# Mutating a nanobody against anaphase-promoting complex subunit 10

The target is anaphase-promoting complex subunit 10 from Blastocystis hominis.

Target sequence: MDSTENISSEATWVVSSAELDHGVGNMIDGNIATYWQSNGEGPHVIEIHFASRKIITCIRFYISYATDTTYSPLLISVLYGDDGSTFQEYETFQVGEINDWYTLQTTVDGEPLKAFSLQVVISEMHHSGKNTRLRQVEIISPKESSSTSLDLFTYSDPYLNTFLSIR

Starting nanobody, numbered sequentially rather than by an antibody scheme: QVQLQESGGGLVQAGGSLRLSCAASGNTYSSNSMGWYRQAPGKEREFVAAIFGNSLKLYADSVKGRFTISRDNAKNTVYLQMNSLKPEDTAVYYCASGLGRYWGQGTQVTVSS

Modelled complex:
Amino acid sequence: MDSTENISSEATWVVSSAELDHGVGNMIDGNIATYWQSNGEGPHVIEIHFASRKIITCIRFYISYATDTTYSPLLISVLYGDDGSTFQEYETFQVGEINDWYTLQTTVDGEPLKAFSLQVVISEMHHSGKNTRLRQVEIISPKESSSTSLDLFTYSDPYLNTFLSIR
Amino acid sequence: QVQLQESGGGLVQAGGSLRLSCAASGNTYSSNSMGWYRQAPGKEREFVAAIFGNSLKLYADSVKGRFTISRDNAKNTVYLQMNSLKPEDTAVYYCASGLGRYWGQGTQVTVSS
Repeated sequence: MDSTENISSEATWVVSSAELDHGVGNMIDGNIATYWQSNGEGPHVIEIHFASRKIITCIRFYISYATDTTYSPLLISVLYGDDGSTFQEYETFQVGEINDWYTLQTTVDGEPLKAFSLQVVISEMHHSGKNTRLRQVEIISPKESSSTSLDLFTYSDPYLNTFLSIR
Repeated sequence: QVQLQESGGGLVQAGGSLRLSCAASGNTYSSNSMGWYRQAPGKEREFVAAIFGNSLKLYADSVKGRFTISRDNAKNTVYLQMNSLKPEDTAVYYCASGLGRYWGQGTQVTVSS
């Protein structure tokens, strides 16, 4: 309905472990051929921290069971933190043998999730794997009214005097 | 930077109970993922329990129903209540920040038969 955007690049990302050359950047680079791979003890954790509270409509995970096999996530938990000191569980779900995007809708009391921070906990992998991979993780947010307003201003209102006087 | 200090280990008879504590200090309570691991002599370290935020608690199958993890955010401390202890629970227990970046020095738990 409304336009959305991927805000993954706006956050600071920290992972519990990472294999050399398969770090956190590989799951937010827009390239499903690259991946983050853990190399520590489970459960495997991703922490995502924004500078301000964000409205999150869904979280998308690109998963390739056919390629990743025992590294493919099976059980994932998502937690969120909003203006406080603790996280709250949003949902724990299982991911089947898929080779596609898995989309988790994020709604609390009929409204999109609002959060300063997210945690993604991967506690089980297919075939009792010990370590895991994610090829992309996308945090999806509505485009703000200001973005829509800027598009309208740029196209329908030549407010050059305002911006020129600032710069 | 987080520093972790375990306490509460000791010698206990089979069927008994112990409560381990892990106090975190340093940069805020900032890790919302804390957990317990254990290592018995000659074995690989294994997962015991973890708590994420205040609500998501995960346990190894070998301890489900006997161990309970909890936290006190005001004290920046995570607890492991261990009930119905068995000789197989004998190990050094380590507290870890949920990111696995910080580990305590460990506390010995010995369960005698």

All structures and outcomes here are computed predictions, not experimental measurements.

## 1. Leu99Glu

Q: Does Leu99Glu, in the binder's CDR3 loop, raise, lower or preserve binding?

A: It sharply lowers predicted binding. Leu99 rests against the target's Val14, Ser16, Val45 and Glu47, whereas the variant cannot be placed reliably. A negative charge probably suits neither the greasy valines nor the acidic Glu47.

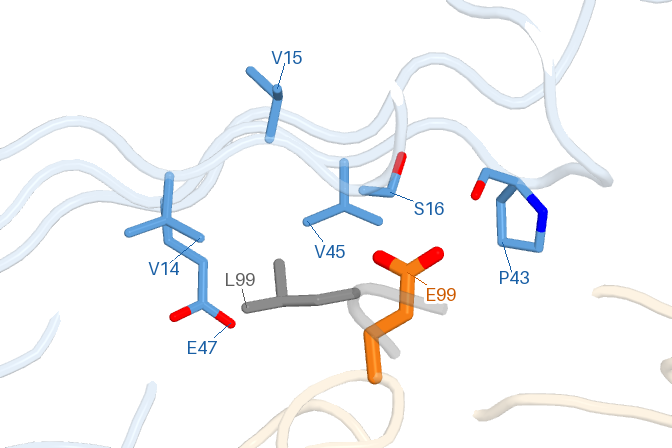
Leu99Glu near target Val14, Val45 and Glu47, with the old side chain gray, the new one orange and target residues blue. The close-ups each come from a single predicted structure, whose polar contacts are dashed; the discussion ignores those that don't recur across predictions.

## 2. Leu99Gly

Q: How does Leu99Gly change binding?

A: It is predicted to erode binding badly. Glycine removes the side chain that covers the target's Val14 and Val45, and no dependable binding mode remains. This suggests that avoiding a charge is not enough: the patch needs filling.

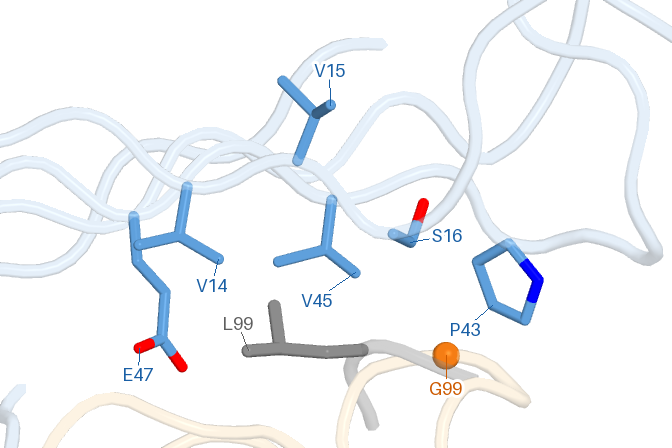
Leu99Gly overlaid on the incumbent's pose, near target Val14, Ser16 and Val45.

## 3. Asn32Thr

Q: With Asn32Thr in CDR1, is binding tightened or loosened?

A: Loosened, going by the prediction. Asn32 lies against the target's Phe87, and with threonine the docking becomes uncertain. The flat amide may fit beside that ring better than a side chain branched near the backbone.

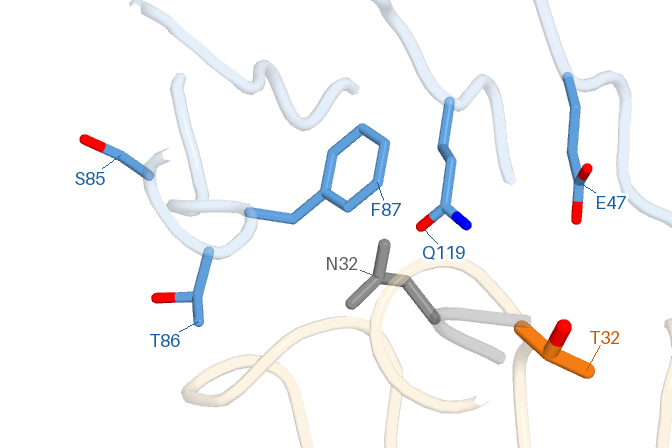
Asn32Thr near target Thr86 and Phe87.

## 4. Gly53Trp/Ser55Asn/Gly100His

Q: Is Gly53Trp/Ser55Asn/Gly100His better than the incumbent (the best design so far), worse or the same?

A: Far worse, as modelled. In CDR2, Gly53 grazes the target's Leu79, Phe87 and Gln119, and Ser55 hydrogen-bonds to the backbone of target Glu89. Gly100 in CDR3 has no consistent partner. The variant has no trustworthy placement, perhaps through crowding, but this result cannot single out a mutation.

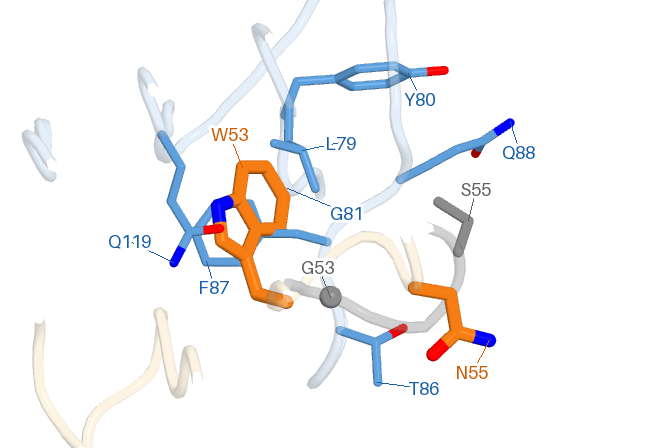
Gly53Trp/Ser55Asn overlaid on the incumbent's pose, near target Leu79, Phe87 and Gln119.

## 5. Ser55Arg

Q: Does Ser55Arg make this a weaker binder?

A: Yes, it is predicted to be weaker. The serine that bonds to the target's Glu89 backbone gives way to a long, positive side chain, and the complex becomes poorly defined. A nearby glutamate does not guarantee a salt bridge, and arginine may be too large here.

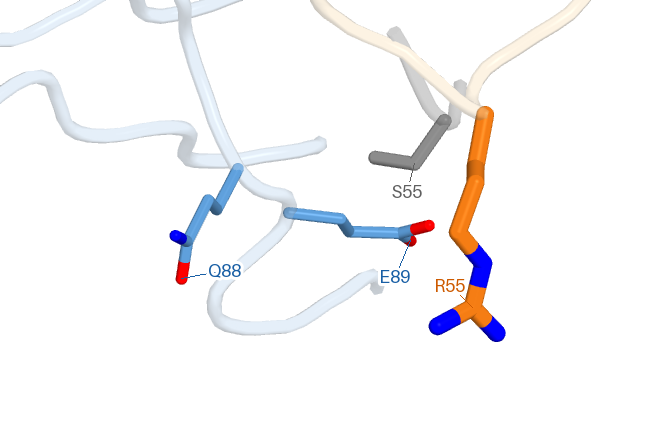
Ser55Arg near target Gln88 and Glu89.

## 6. Leu99His

Q: Does Leu99His raise, lower or preserve binding?

A: It roughly preserves predicted binding. Histidine still lies against the target's Ser16, Val45 and Glu47, giving up Val14 but adding a hydrogen bond to Glu47. The polar gain plausibly offsets the lost packing. The incumbent keeps leucine.

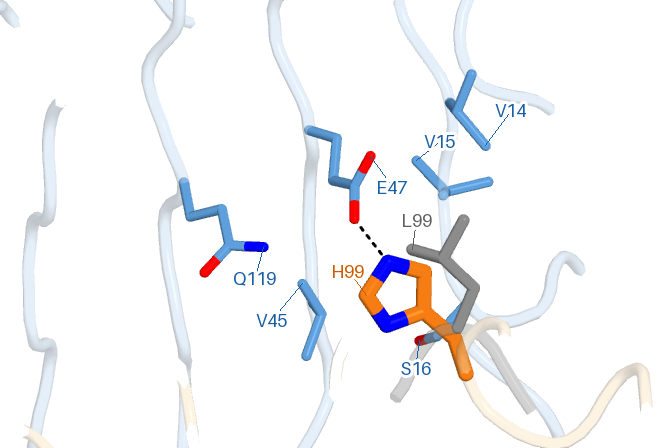
Leu99His near target Ser16, Val45 and Glu47.

## 7. Ser55Asn

Q: How does Ser55Asn alone change binding?

A: It severely erodes modelled binding. Where serine bonds to the target's Glu89 backbone, asparagine yields no reliable arrangement, so polarity alone seems insufficient. This mutation could account for the loss in variant 4, though that does not clear the other two.

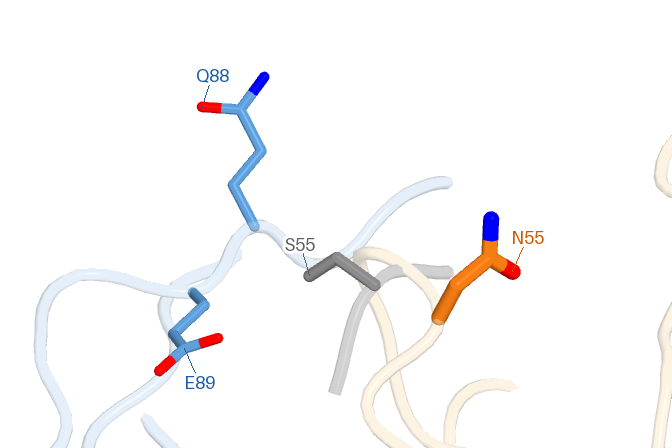
Ser55Asn near target Gln88 and Glu89.

## 8. Ser55Thr

Q: With Ser55Thr, is binding tightened or loosened?

A: Tightened, according to the calculation, and this variant becomes the incumbent. Threonine only brushes the target's Glu89, so serine's hydrogen bond appears dispensable. Elsewhere, the binder's Leu99 gains contact with target Val15. A small side chain seems to suit position 55, though the local contacts do not explain threonine's advantage.

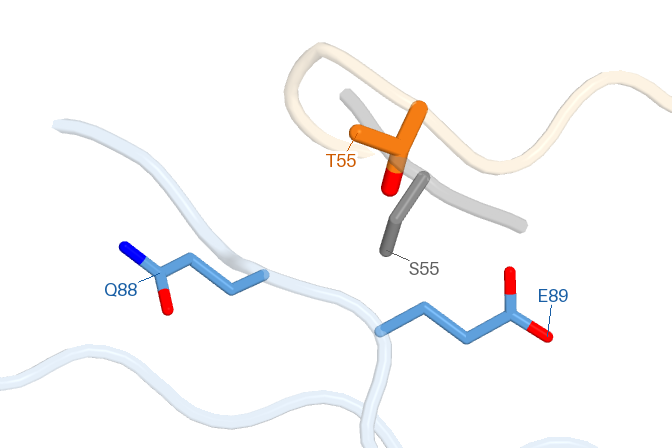
Ser55Thr near target Gln88 and Glu89.

## 9. Asn32Gln

Q: Is Asn32Gln better than the incumbent, worse or the same?

A: Worse, by prediction. Asparagine leans on the target's Phe87, while glutamine finds no lasting contact. Both carry an amide, so the extra carbon probably pushes that group out of position.

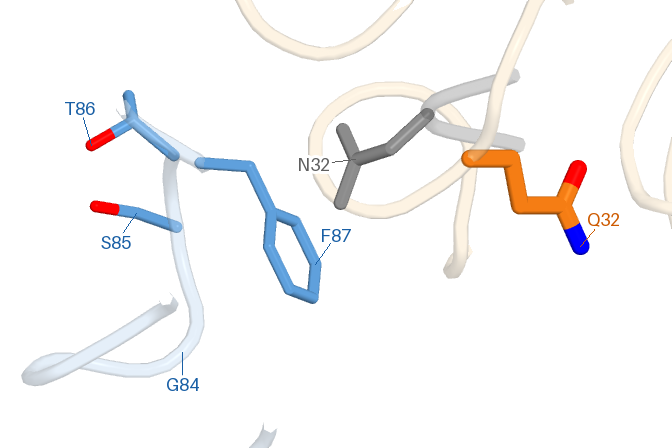
Asn32Gln near target Ser85, Thr86 and Phe87.

## 10. Leu56Met

Q: Does Leu56Met, in CDR2, make this a weaker binder?

A: Yes, much weaker in the model. Leucine touches the target's Leu79, Glu89 and Val121, and methionine exchanges Val121 for Ser77. The binder's Tyr29, Phe52 and Leu99 also lose contact with target His49, Pro43 and Val14, respectively.

There are gains, as Leu99 reaches target Pro43 and binder Arg101 forms a salt bridge with target Glu47, but they do not compensate. Leucine's branched shape may help seat the whole interface.

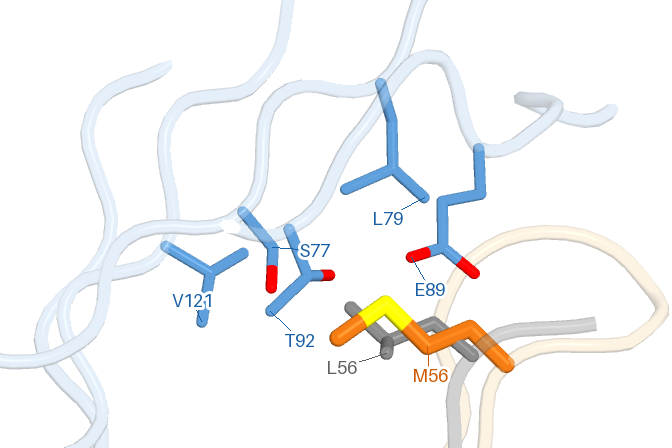
Leu56Met near target Ser77, Leu79, Glu89 and Val121.

## 11. Phe52Tyr/Asn54Asp/Arg101Lys

Q: Does Phe52Tyr/Asn54Asp/Arg101Lys raise, lower or preserve binding?

A: It raises predicted binding, and all three mutations join Ser55Thr in the incumbent. In CDR2, Tyr52 covers the same nonpolar target patch as phenylalanine: Pro43, Val45, Leu79 and Val121. Asn54 rests on target Thr86, whereas Asp54 merely skims Thr86 and Phe87.

Neither residue at CDR3 position 101 engages the target steadily, and binder Tyr29 loses contact with target His49. These contacts do not explain the gain, and no single mutation can take the credit.

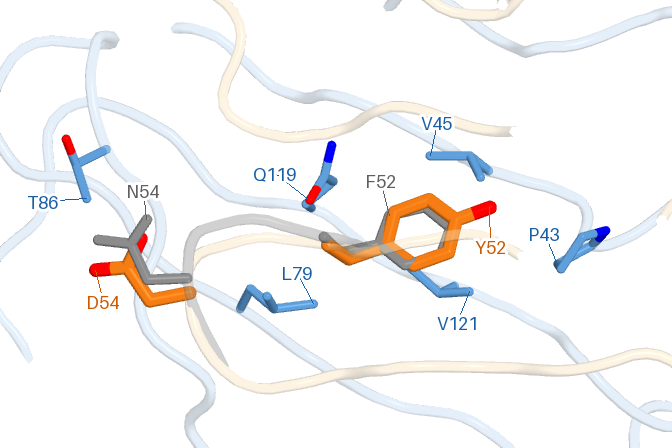
Phe52Tyr/Asn54Asp near target Pro43, Val45, Leu79, Thr86 and Val121.

## 12. Gly100Lys

Q: How does Gly100Lys change binding?

A: It greatly boosts computed binding and is carried forward. Glycine has no regular partner, but lysine hydrogen-bonds to the backbone of the target's Glu41 and Pro43. Loops often leave carbonyl oxygens exposed, and lysine's long side chain and charged amino group are probably well suited to reaching them.

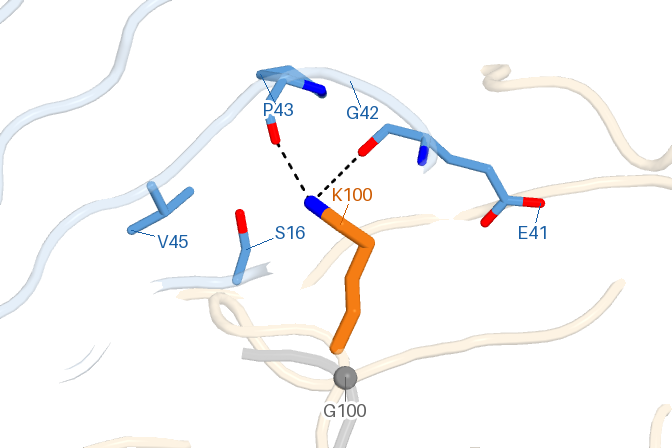
Gly100Lys near target Glu41, Gly42 and Pro43.

## 13. Lys100Ala

Q: With Lys100Ala, is binding tightened or loosened?

A: Greatly loosened, the prediction says. Alanine loses the bonds to the target's Glu41 and Pro43. Hydrogen bonds from binder Asn32 to the target's Phe87 backbone and from binder Ser33 to target Gln119 also vanish, although binder Leu56 gains contact with target Ser77. The benefit in variant 12 therefore seems to come from lysine itself, not simply from replacing a flexible glycine.

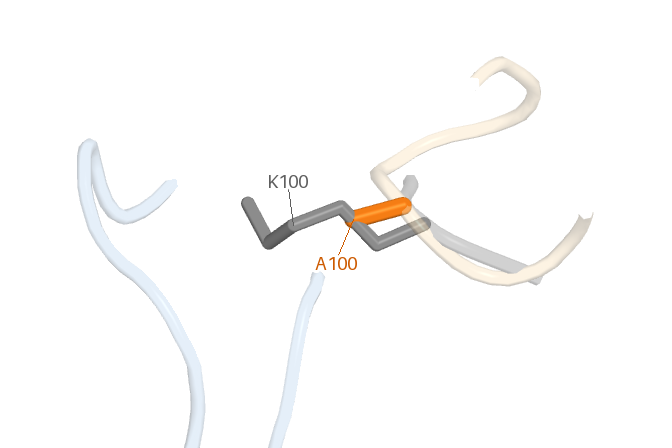
Lys100Ala with the incumbent overlaid on the variant's pose and no target residue close enough to draw.

## 14. Tyr29Met

Q: Is Tyr29Met, in CDR1, better than the incumbent, worse or the same?

A: About the same, as computed. In the current incumbent, Tyr29 again touches the target's His49, while methionine makes no persistent contact. That interaction apparently contributes little. Tyrosine stays.

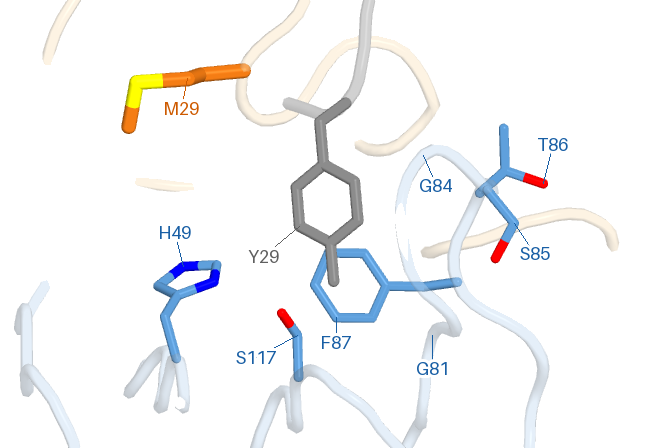
Tyr29Met near target His49 and Phe87.

## 15. Ser33Tyr/Gly53Tyr/Lys100Arg

Q: Does Ser33Tyr/Gly53Tyr/Lys100Arg make this a weaker binder?

A: Yes, it is expected to be far weaker. In the incumbent, Ser33 of CDR1 bonds to target Gln119, Gly53 lightly touches target Leu79 and Phe87, and Lys100 holds the target's Glu41 loop. The variant has no convincing docked position. Large rings may crowd the two small sites, but their effects cannot be separated from arginine's.

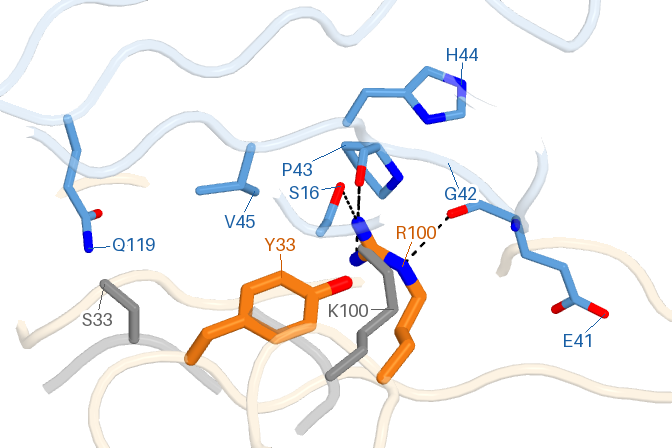
Ser33Tyr/Lys100Arg near target Glu41, Pro43 and Gln119.

## 16. Tyr52Gln/Leu56Ile/Leu99Phe

Q: Does Tyr52Gln/Leu56Ile/Leu99Phe raise, lower or preserve binding?

A: It lowers predicted binding steeply. Tyr52 covers the target's nonpolar patch around Val45, Leu56 meets target Glu89, and Leu99 spans target Val14 to Ser16, Val45 and Glu47. With all three changed, the placement is unreliable. Losing the ring at 52 is a plausible cause, but either reshaped leucine site could contribute.

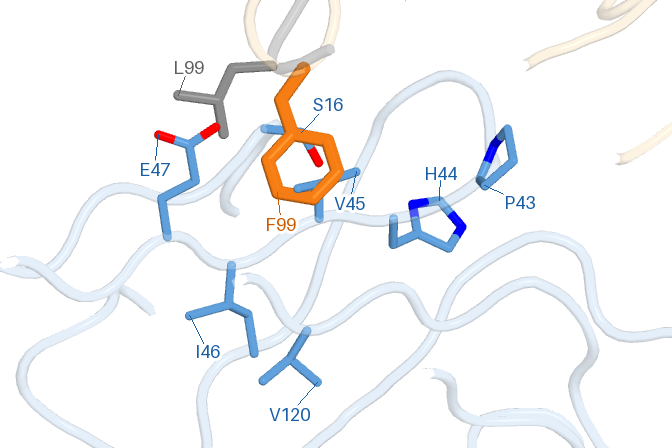
Leu99Phe overlaid on the incumbent's pose, near target Ser16, Val45 and Glu47.

## What the target wants

The best design carries Phe52Tyr/Asn54Asp/Ser55Thr/Gly100Lys/Arg101Lys. It is predicted to bind far better than the starting nanobody, with a confidently modelled interface.

Final sequence: QVQLQESGGGLVQAGGSLRLSCAASGNTYSSNSMGWYRQAPGKEREFVAAIYGDTLKLYADSVKGRFTISRDNAKNTVYLQMNSLKPEDTAVYYCASGLKKYWGQGTQVTVSS

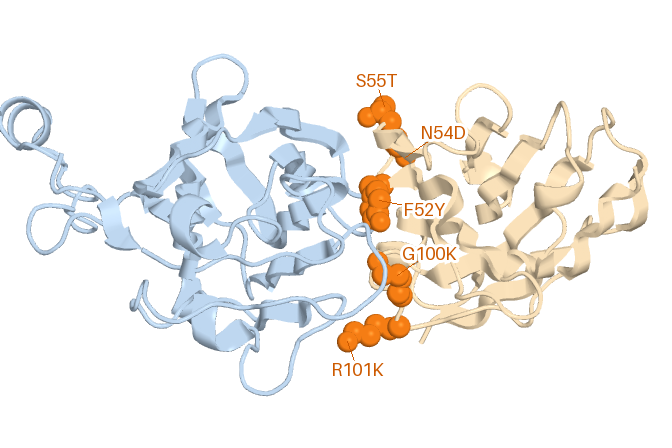
The final complex, with the target pale blue, the binder pale orange and the mutated side chains as orange spheres.

The predictions favor a binder that covers the target's nonpolar strand surface with an aromatic ring at position 52 and leucine at 99, where histidine does about as well. Leucine is also preferred at 56. Around this core, they favor lysine at 100 to reach the target's loop backbone, asparagine at 32 beside target Phe87, and a compact threonine at 55.

The binder's Ser33 bonds to target Gln119, and its framework residues Tyr37, Arg45, Phe47 and Leu58 hold the target's Glu41 to Pro43 loop, though no variant isolates their contributions. Position 29 appears more forgiving.

The predictions disfavor glutamate or glycine at 99, threonine or glutamine at 32, arginine or asparagine at 55, methionine at 56, and a very short side chain at 100. Large rings at 33 or 53 and glutamine at 52 also deserve caution, although that evidence comes only from combined mutations.